Side-chain replacements in a minibinder against a bacterial deaminase

The target is a bacterial deaminase, and the chain shown may be one domain of the protein. The site lies along its C-terminal strand and takes in nearby helix and loop residues.

Target sequence: MKRVQTDEAPAAIGPYSQAIKVRDIVYTSGQIPLTTDGKMIEGDIKEQTRQVLKNLEAVLKKAGSDLNHIIKTTIYLTDMDNFIAVNTVYGEFFTSRFPARSTVAVKELPKGAQIEIDAIAIADTEYVF

Starting binder, 74 residues: GKKLLIRVTTEAESEAAALAKGRVFFEQQKSRFPGAVRVLMREDPDTNIWTLTILPPGAEEDDEDIVEVEVTIN

Predicted starting complex, target first:
């Protein structure tokens, strides 16, 4: 079991890791639309969704994975009225291969975020020859 | 100098089969490496295609001085 940590995504500022890798499976923490210096972006929900997916991509890359190897996402929204806009941007990142997905509405997200996404992905297994 | 990275793709029905093909391929290439190598192996979940990335000791895929060679094997 390996802890994943990168400066290319928002830092883990609490009792969690950006991701955990077990063999060839990566489990990410949920990402909200923070920049790498911890500032919530001020854009619309589409821009927020892009930022979340970019944050996930950075964490997955550090883990020896990428968005194309995601097998499951969970999308948390504070308002399901945002679903269509979120789905539009999400689809741009998954054009020919879609992971399994759950989307749910929640009362609140950290730092007043409107969207959070976590992912499970396949990653490299390391051998020595 | 430059660090050699060989990225091998192969079709295989299992992790064990892909790894075995990678070992055979590496035996043909091992004079190009200073010794034992790191092998990063990834399965494409949508196909039976496996990617094996062969790196010298201590090297990472994103090192600035990488020379990458891509090979497909049966």
């Amino acid at each position: 079991m390996k802890r994943v940590q990168t400066d290319e995504a928002p830092a883990a500022i609490g009792p969690y890791s950006q991701a955990i890798k077990v063999r060839d499976i990566v489990y990410t923490s949920g990402q909200i639309p923070l920049t790498t210096d911890g500032k919530m972006i001020e854009g619309d929900i589409k821009e927020q969704t892009r930022q979340v997916l970019k944050n996930l991509e950075a964490v997955l890359k550090k883990a020896g994975s990428d968005l194309n190897h995601i097998i499951k996402t969970t999308i948390y929204l504070t308002d399901m009225d945002n679903f269509i806009a979120v789905n539009t941007v999400y689809g741009e990142f998954f054009t020919s291969r879609f992971p399994a997905r759950s989307t749910v509405a929640v009362k609140e997200l950290p730092k007043g975020a409107q969207i959070e996404i976590d992912a499970i992905a396949i990653a490299d297994t390391e051998y020595v020859f | 100098g430059k660090k050699l990275l060989i990225r091998v793709t192969t079709e295989a029905e299992s992790e064990a089969a892909a790894l075995a093909k990678g070992r055979v391929f590496f035996e043909q290439q091992k004079s190009r490496f200073p010794g034992a190598v790191r092998v990063l192996m990834r399965e494409d979940p949508d196909t039976n295609i496996w990617t094996l990335t062969i790196l010298p000791p201590g090297a990472e895929e994103d090192d600035e001085d990488i020379v990458e060679v891509e090979v497909t094997i049966n």

All structures and outcomes here are computed, so the effects described are predictions that no experiment has verified.

The binder's second strand pairs with the target's terminal strand: the backbones of binder Val37, Val39 and Met41 hydrogen-bond to target Phe129, Tyr127 and Thr125, respectively. The binder's first helix lies over the two aromatic rings. Each design makes its replacements in the incumbent, the best binder so far, and is compared with it.

Arg23His with Phe26Tyr has a likely neutral binding outlook. Both positions are in the binder's first helix and rest against target Phe129 before and after, while binder Pro45 gains a contact with target Arg97. Histidine and tyrosine both offer flat surfaces, which plausibly keep the target's ring covered. The starting binder remains the incumbent.

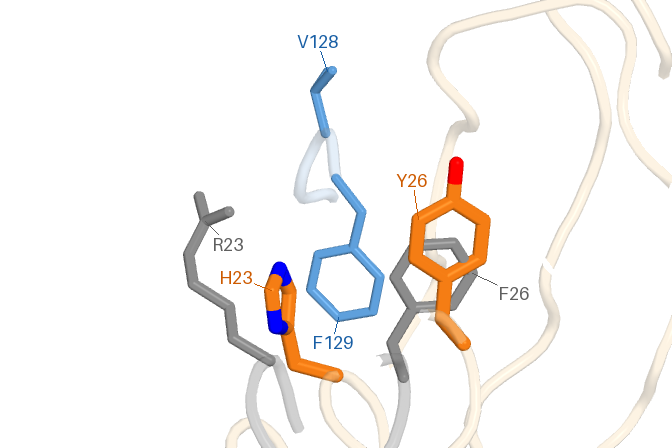
Arg23His and Phe26Tyr near target Val128 and Phe129, with old side chains in gray, new ones in orange and target residues in blue. Dashes in these pictures mark polar contacts in a single prediction; only those that persist from model to model count as bonds in the text.

For the binder carrying Val37Ser and Asp44Glu, predicted association is on par with the incumbent. Serine at strand position 37 keeps the backbone hydrogen bond to target Phe129 but gives up valine's side-chain packing, which suggests that this packing is dispensable. Loop position 44 makes no steady target contact with either acid. Neither replacement is kept.

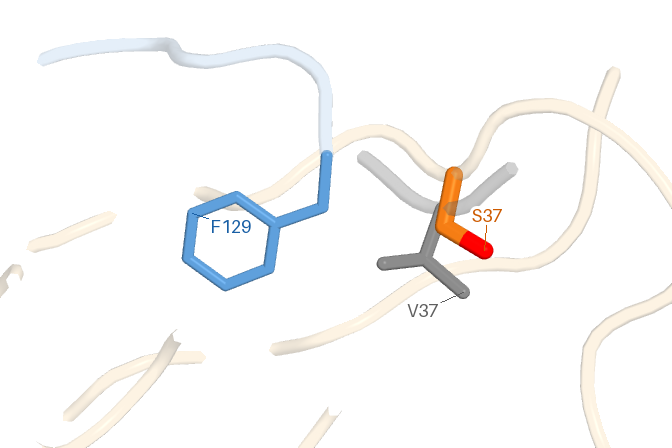
Val37Ser beside target Phe129.

With Ala36Glu and Glu61Trp, the binder is predicted to perform like the incumbent. In the binder's loops, Ala36 only grazes target Val128 and Phe129, whereas the longer glutamate lies against Val128. Tryptophan removes a negative charge near target Asp124 and packs on target Lys61. These sensible-looking changes bring no clear net gain and are set aside.

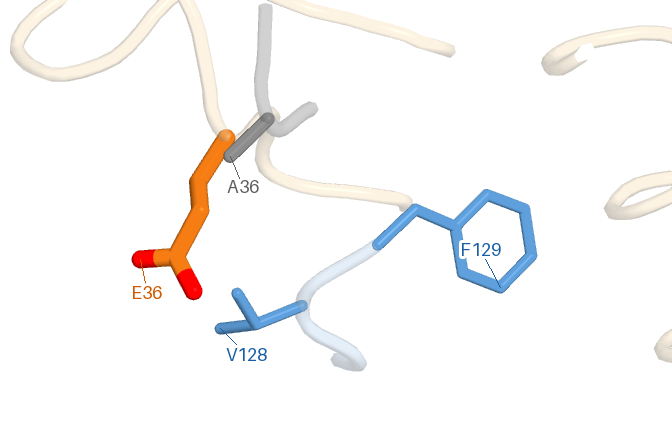
Ala36Glu near target Val128 and Phe129.

The predicted binding outlook for Leu19Arg with Phe26Ile is negative. In the incumbent's helix, Leu19 touches target Tyr127 and Phe129, and Phe26 also meets Phe129. The variant cannot be placed reliably on the target, so its contacts are unknown. A charge entering this nonpolar patch and the loss of a ring are both possible causes.

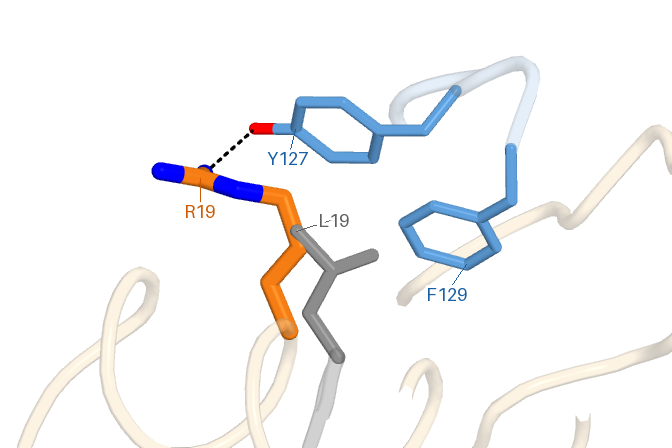
Leu19Arg with target Tyr127 and Phe129.

For the design carrying Val39Gln and Arg42Tyr, modelled association is strongly disfavored relative to the incumbent. Binder Val39 packs against target Tyr127 and Phe129. Further along the strand, Arg42 forms salt bridges with target Asp66 and Asp124, hydrogen-bonds to the Gly64 backbone and touches Ser65 and His69. No dependable binding arrangement emerges for the variant. Polar glutamine may suit the aromatic patch poorly, and a rigid ring may not fit at 42, but the effects cannot be separated.

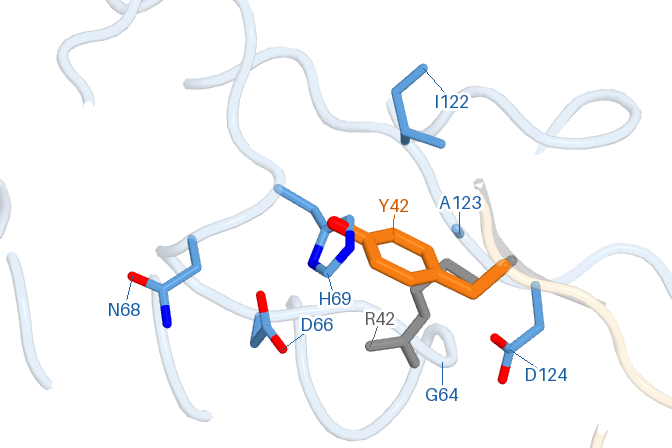
Arg42Tyr, with the variant laid onto the earlier design's pose, near target Gly64, Asp66, His69 and Asp124.

Arg23Ala with Asp46Glu gives a binder predicted to underperform the incumbent. Alanine removes most of the helix side chain that lies on target Phe129. Glutamate keeps the charge with which loop residue Asp46 pairs with target Arg97, but holds it farther out. The variant's placement is uncertain, and either lost packing or altered salt-bridge geometry could be responsible.

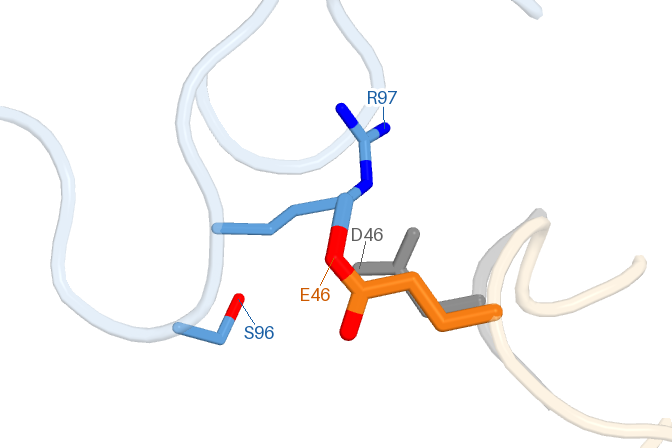
Asp46Glu near target Ser96 and Arg97.

For Glu15Ala with Arg23Ile, the binding outlook is likely negative. Alanine cannot make the hydrogen bond that binder Glu15 forms with target Tyr127, and branched isoleucine may not reach target Phe129 as arginine does. The model settles on no trustworthy complex, so neither explanation is established. The incumbent is unchanged.

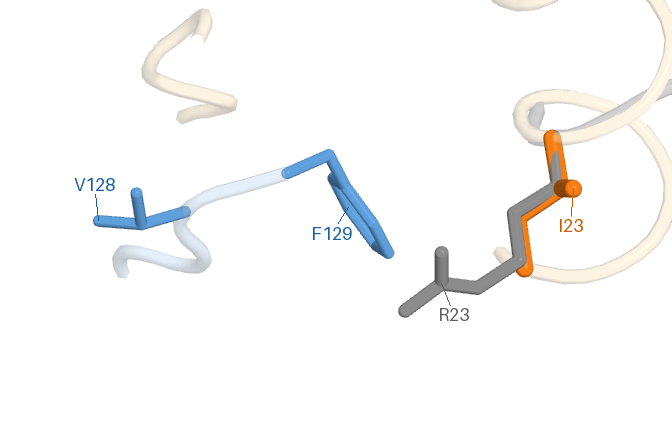
Arg23Ile near target Val128 and Phe129.

For the binder carrying Ala36Thr and Val37Phe, predicted association is disfavored relative to the incumbent. Both replacements add bulk where the binder's strand begins, opposite target Val128 and Phe129, and the resulting complex is too uncertain to read. Since serine was tolerated at 37 and glutamate at 36, crowding by the new ring is a reasonable guess, though threonine may contribute.

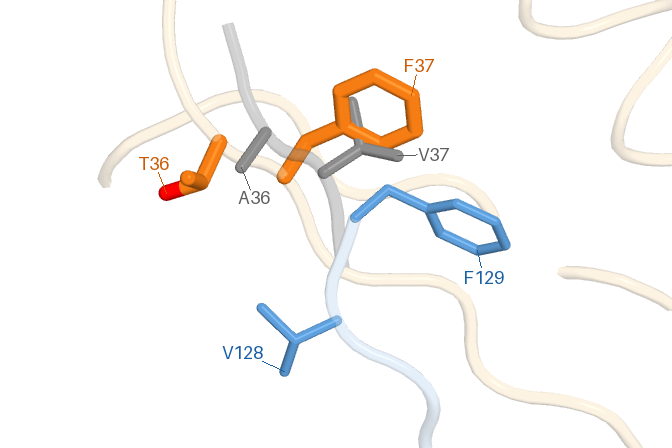
Val37Phe and Ala36Thr near target Val128 and Phe129.

With Met41Val and Arg42Leu, the binder is predicted to outperform the incumbent by a wide margin. Valine keeps methionine's backbone hydrogen bond to target Thr125 and its packing on Tyr127. Leucine gives up arginine's salt bridges and hydrogen bond, and sits against target His69, Ala123 and Asp124. Binder Glu15 gains packing on target Tyr127, and binder Pro45 on target Arg97.

Valine favors strand geometry, and a compact nonpolar leucine may fit this surface better than a flexible arginine whose salt bridges compete with water. The credit belongs to the pair, and both are carried forward in the new incumbent.

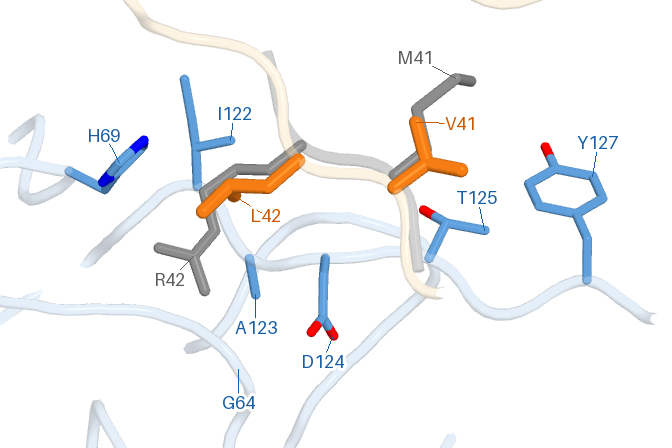
Arg42Leu and Met41Val with target His69, Ala123, Asp124, Thr125 and Tyr127.

Leu19Val with Phe26Tyr has a likely neutral binding outlook. In the helix, valine still reaches target Tyr127 and Phe129, and tyrosine still meets Phe129. Binder Val37 loses its packing on Phe129, binder Val39 loses its packing on Tyr127, and binder Glu15 comes near the like charge of target Asp24. The patch seems to absorb modest rearrangement while its partners remain largely nonpolar. The incumbent stays.

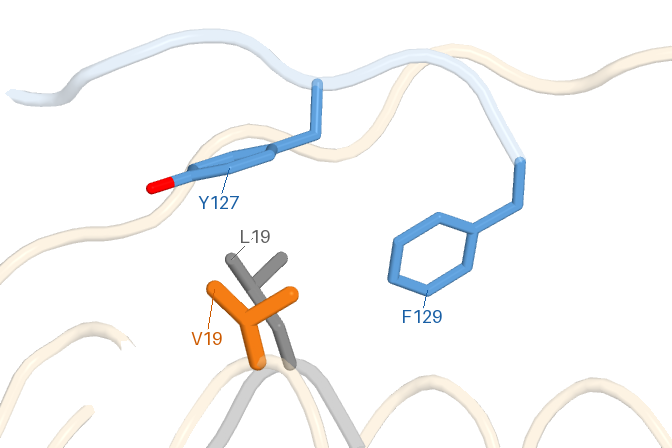
Leu19Val with target Tyr127 and Phe129.

For the design carrying Val39Thr and Pro45Thr, modelled association is strongly disfavored relative to the incumbent. Threonine resembles valine in shape but brings a hydroxyl to the strand position between target Tyr127 and Phe129. It also replaces the rigid loop proline that touches target His69 and Arg97. No reliable complex results; a buried polar group, a looser loop or both could explain the loss.

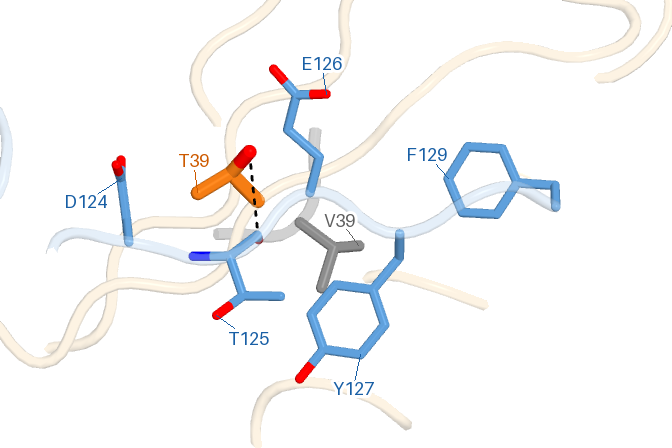
Val39Thr opposite the target strand from Asp124 to Tyr127, and Phe129.

Glu43Gln with Asp44Glu gives a binder predicted to outperform the incumbent. Position 43, at the end of the binder's strand, keeps its backbone hydrogen bond to target His69 while losing its charge. Asp44 only brushes His69, whereas the longer Glu44 hydrogen-bonds to target Asn68. Extra reach is a plausible explanation, but Asp44Glu made no steady contact in an earlier, neutral design, so any benefit may depend on the changed neighbors. Both replacements enter the incumbent.

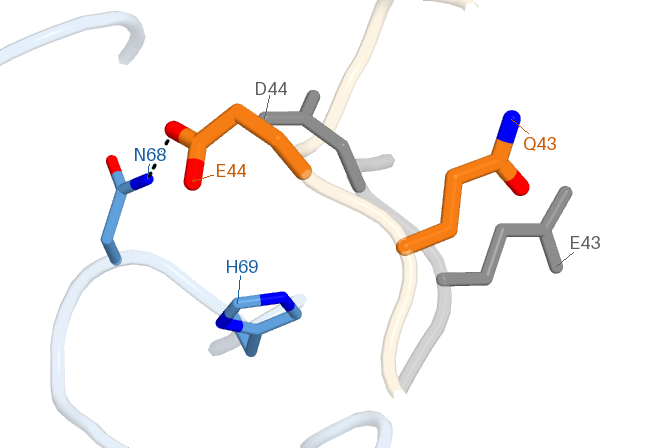
Glu43Gln and Asp44Glu near target Asn68 and His69.

The predicted binding outlook for Phe26Ser with Leu42His is strongly negative. Serine removes the helix ring that lies on target Phe129, and histidine puts a polar ring where leucine fits against target His69, Ala123 and Asp124. The variant finds no convincing placement. Nonpolar packing is probably weakened in two separate areas, with the share of each unknown.

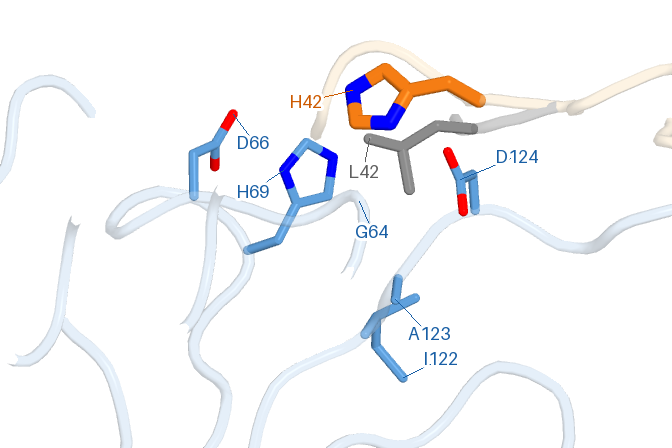
Leu42His near target His69, Ile122, Ala123 and Asp124.

For the binder carrying Phe26Tyr and Glu70Asp, predicted association is on par with the incumbent. Tyrosine again preserves the contact with target Phe129, and position 70, in the binder's fourth strand, has no lasting target contact either way. Tyrosine at 26 has appeared only in neutral designs, and isoleucine and serine only in poorer ones, which suggests that the ring matters. Neither replacement is kept.

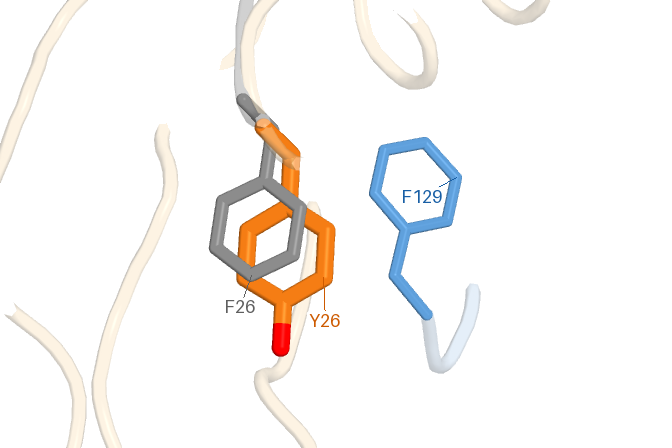
Phe26Tyr beside target Phe129.

With Gly22Pro and Pro45Asn, the binder is predicted to underperform the incumbent by a wide margin. Gly22 lightly touches target Phe129; proline makes no steady contact and is liable to distort the helix. In the loop, Asn45 trades proline's packing on target Asn68 and His69 for hydrogen bonds to the Asn68 backbone and target Ser96. Binder Val37 and Val39 lose their packing on target Phe129 and Tyr127, respectively. Those same losses were tolerated earlier, so helix strain or loop flexibility may matter more.

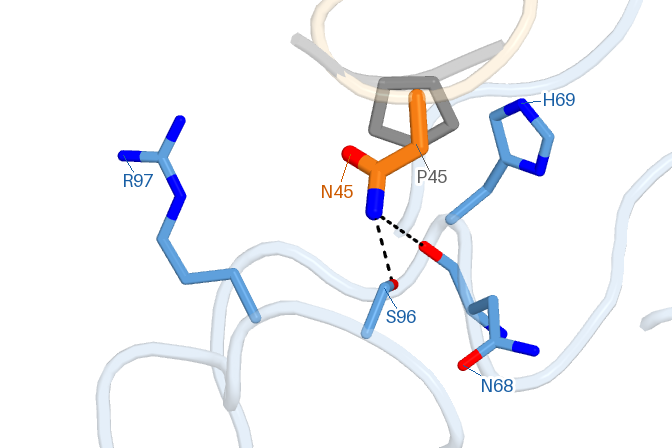
Pro45Asn near target Asn68, His69, Ser96 and Arg97.

For Gly22Trp with Val41Tyr, the predicted binding outlook is strongly negative. The binder moves to a different position on the target, where Trp22 has no steady contact. Tyr41 lacks valine's backbone hydrogen bond to target Thr125 and packing on Tyr127, and merely skims target His69 and Ile122. One or both large rings probably cannot fit the original arrangement.

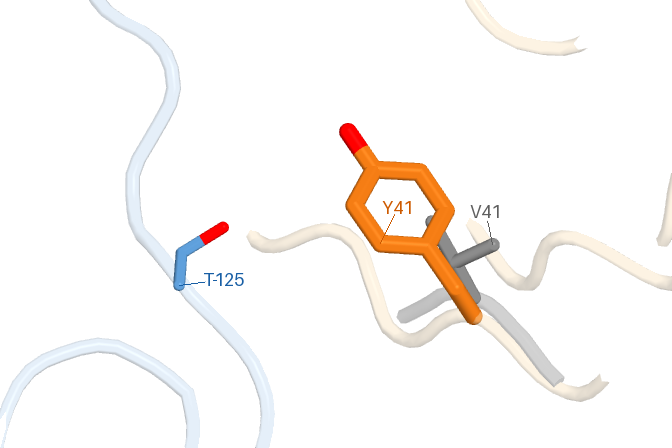
Val41Tyr and target Thr125, with the old binder laid onto the new pose.

For the binder carrying Glu15Gln and Val39Gly, modelled association is strongly disfavored relative to the incumbent. Gln15 retains both the hydrogen bond and the packing with target Tyr127. Gly39 keeps its backbone hydrogen bond to Tyr127 but has no side chain to meet that ring or Phe129, and binder Arg38 loses packing on target Glu126. The contacts point toward position 39, where glycine would leave a gap and loosen the strand, although the replacement is not tested alone.

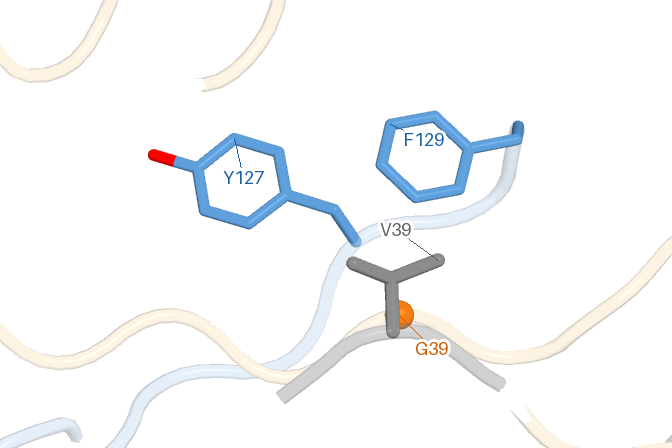
Val39Gly with target Tyr127 and Phe129.

The best design overall carries Met41Val, Arg42Leu, Glu43Gln and Asp44Glu. It is predicted to bind far better than the starting binder, and its interface is modelled with confidence.

Final sequence: GKKLLIRVTTEAESEAAALAKGRVFFEQQKSRFPGAVRVLVLQEPDTNIWTLTILPPGAEEDDEDIVEVEVTIN

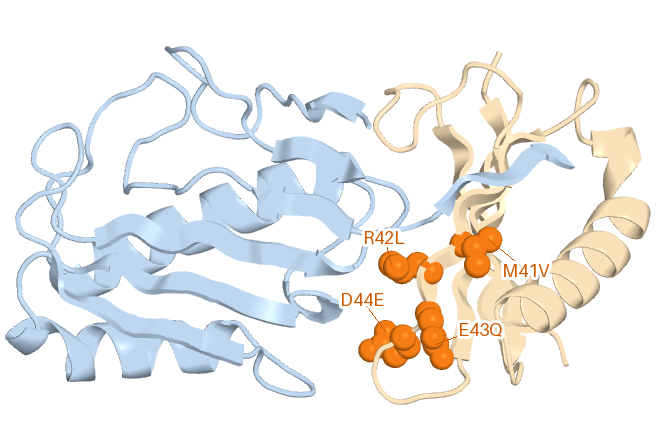
The whole final complex, with the target in pale blue, the binder in pale orange and side chains that differ from the start as orange spheres.

The predictions favor a binder that pairs a strand with target Thr125, Tyr127 and Phe129 and covers the two rings with nonpolar surface. On the binder, that means valine at 39, leucine or valine at 19, phenylalanine or tyrosine at 26, and arginine or histidine at 23. Glu15 supplies a hydrogen bond to target Tyr127, and Arg38 pairs with target Glu126. Binder position 37 accepts serine as well as valine.

Toward target Asn68, His69 and Ala123, the predictions favor compact nonpolar residues on the binder, Val41 with Leu42, followed by Gln43 with Glu44, a rigid Pro45, and Asp46 facing target Arg97. They disfavor designs with a polar residue or glycine at binder position 39, rings at 37, 41 or 42, a charge at 19, proline or tryptophan at 22, or the loss of the ring at 26 or the proline at 45. Because the replacements come in pairs, these single-position preferences remain inferences.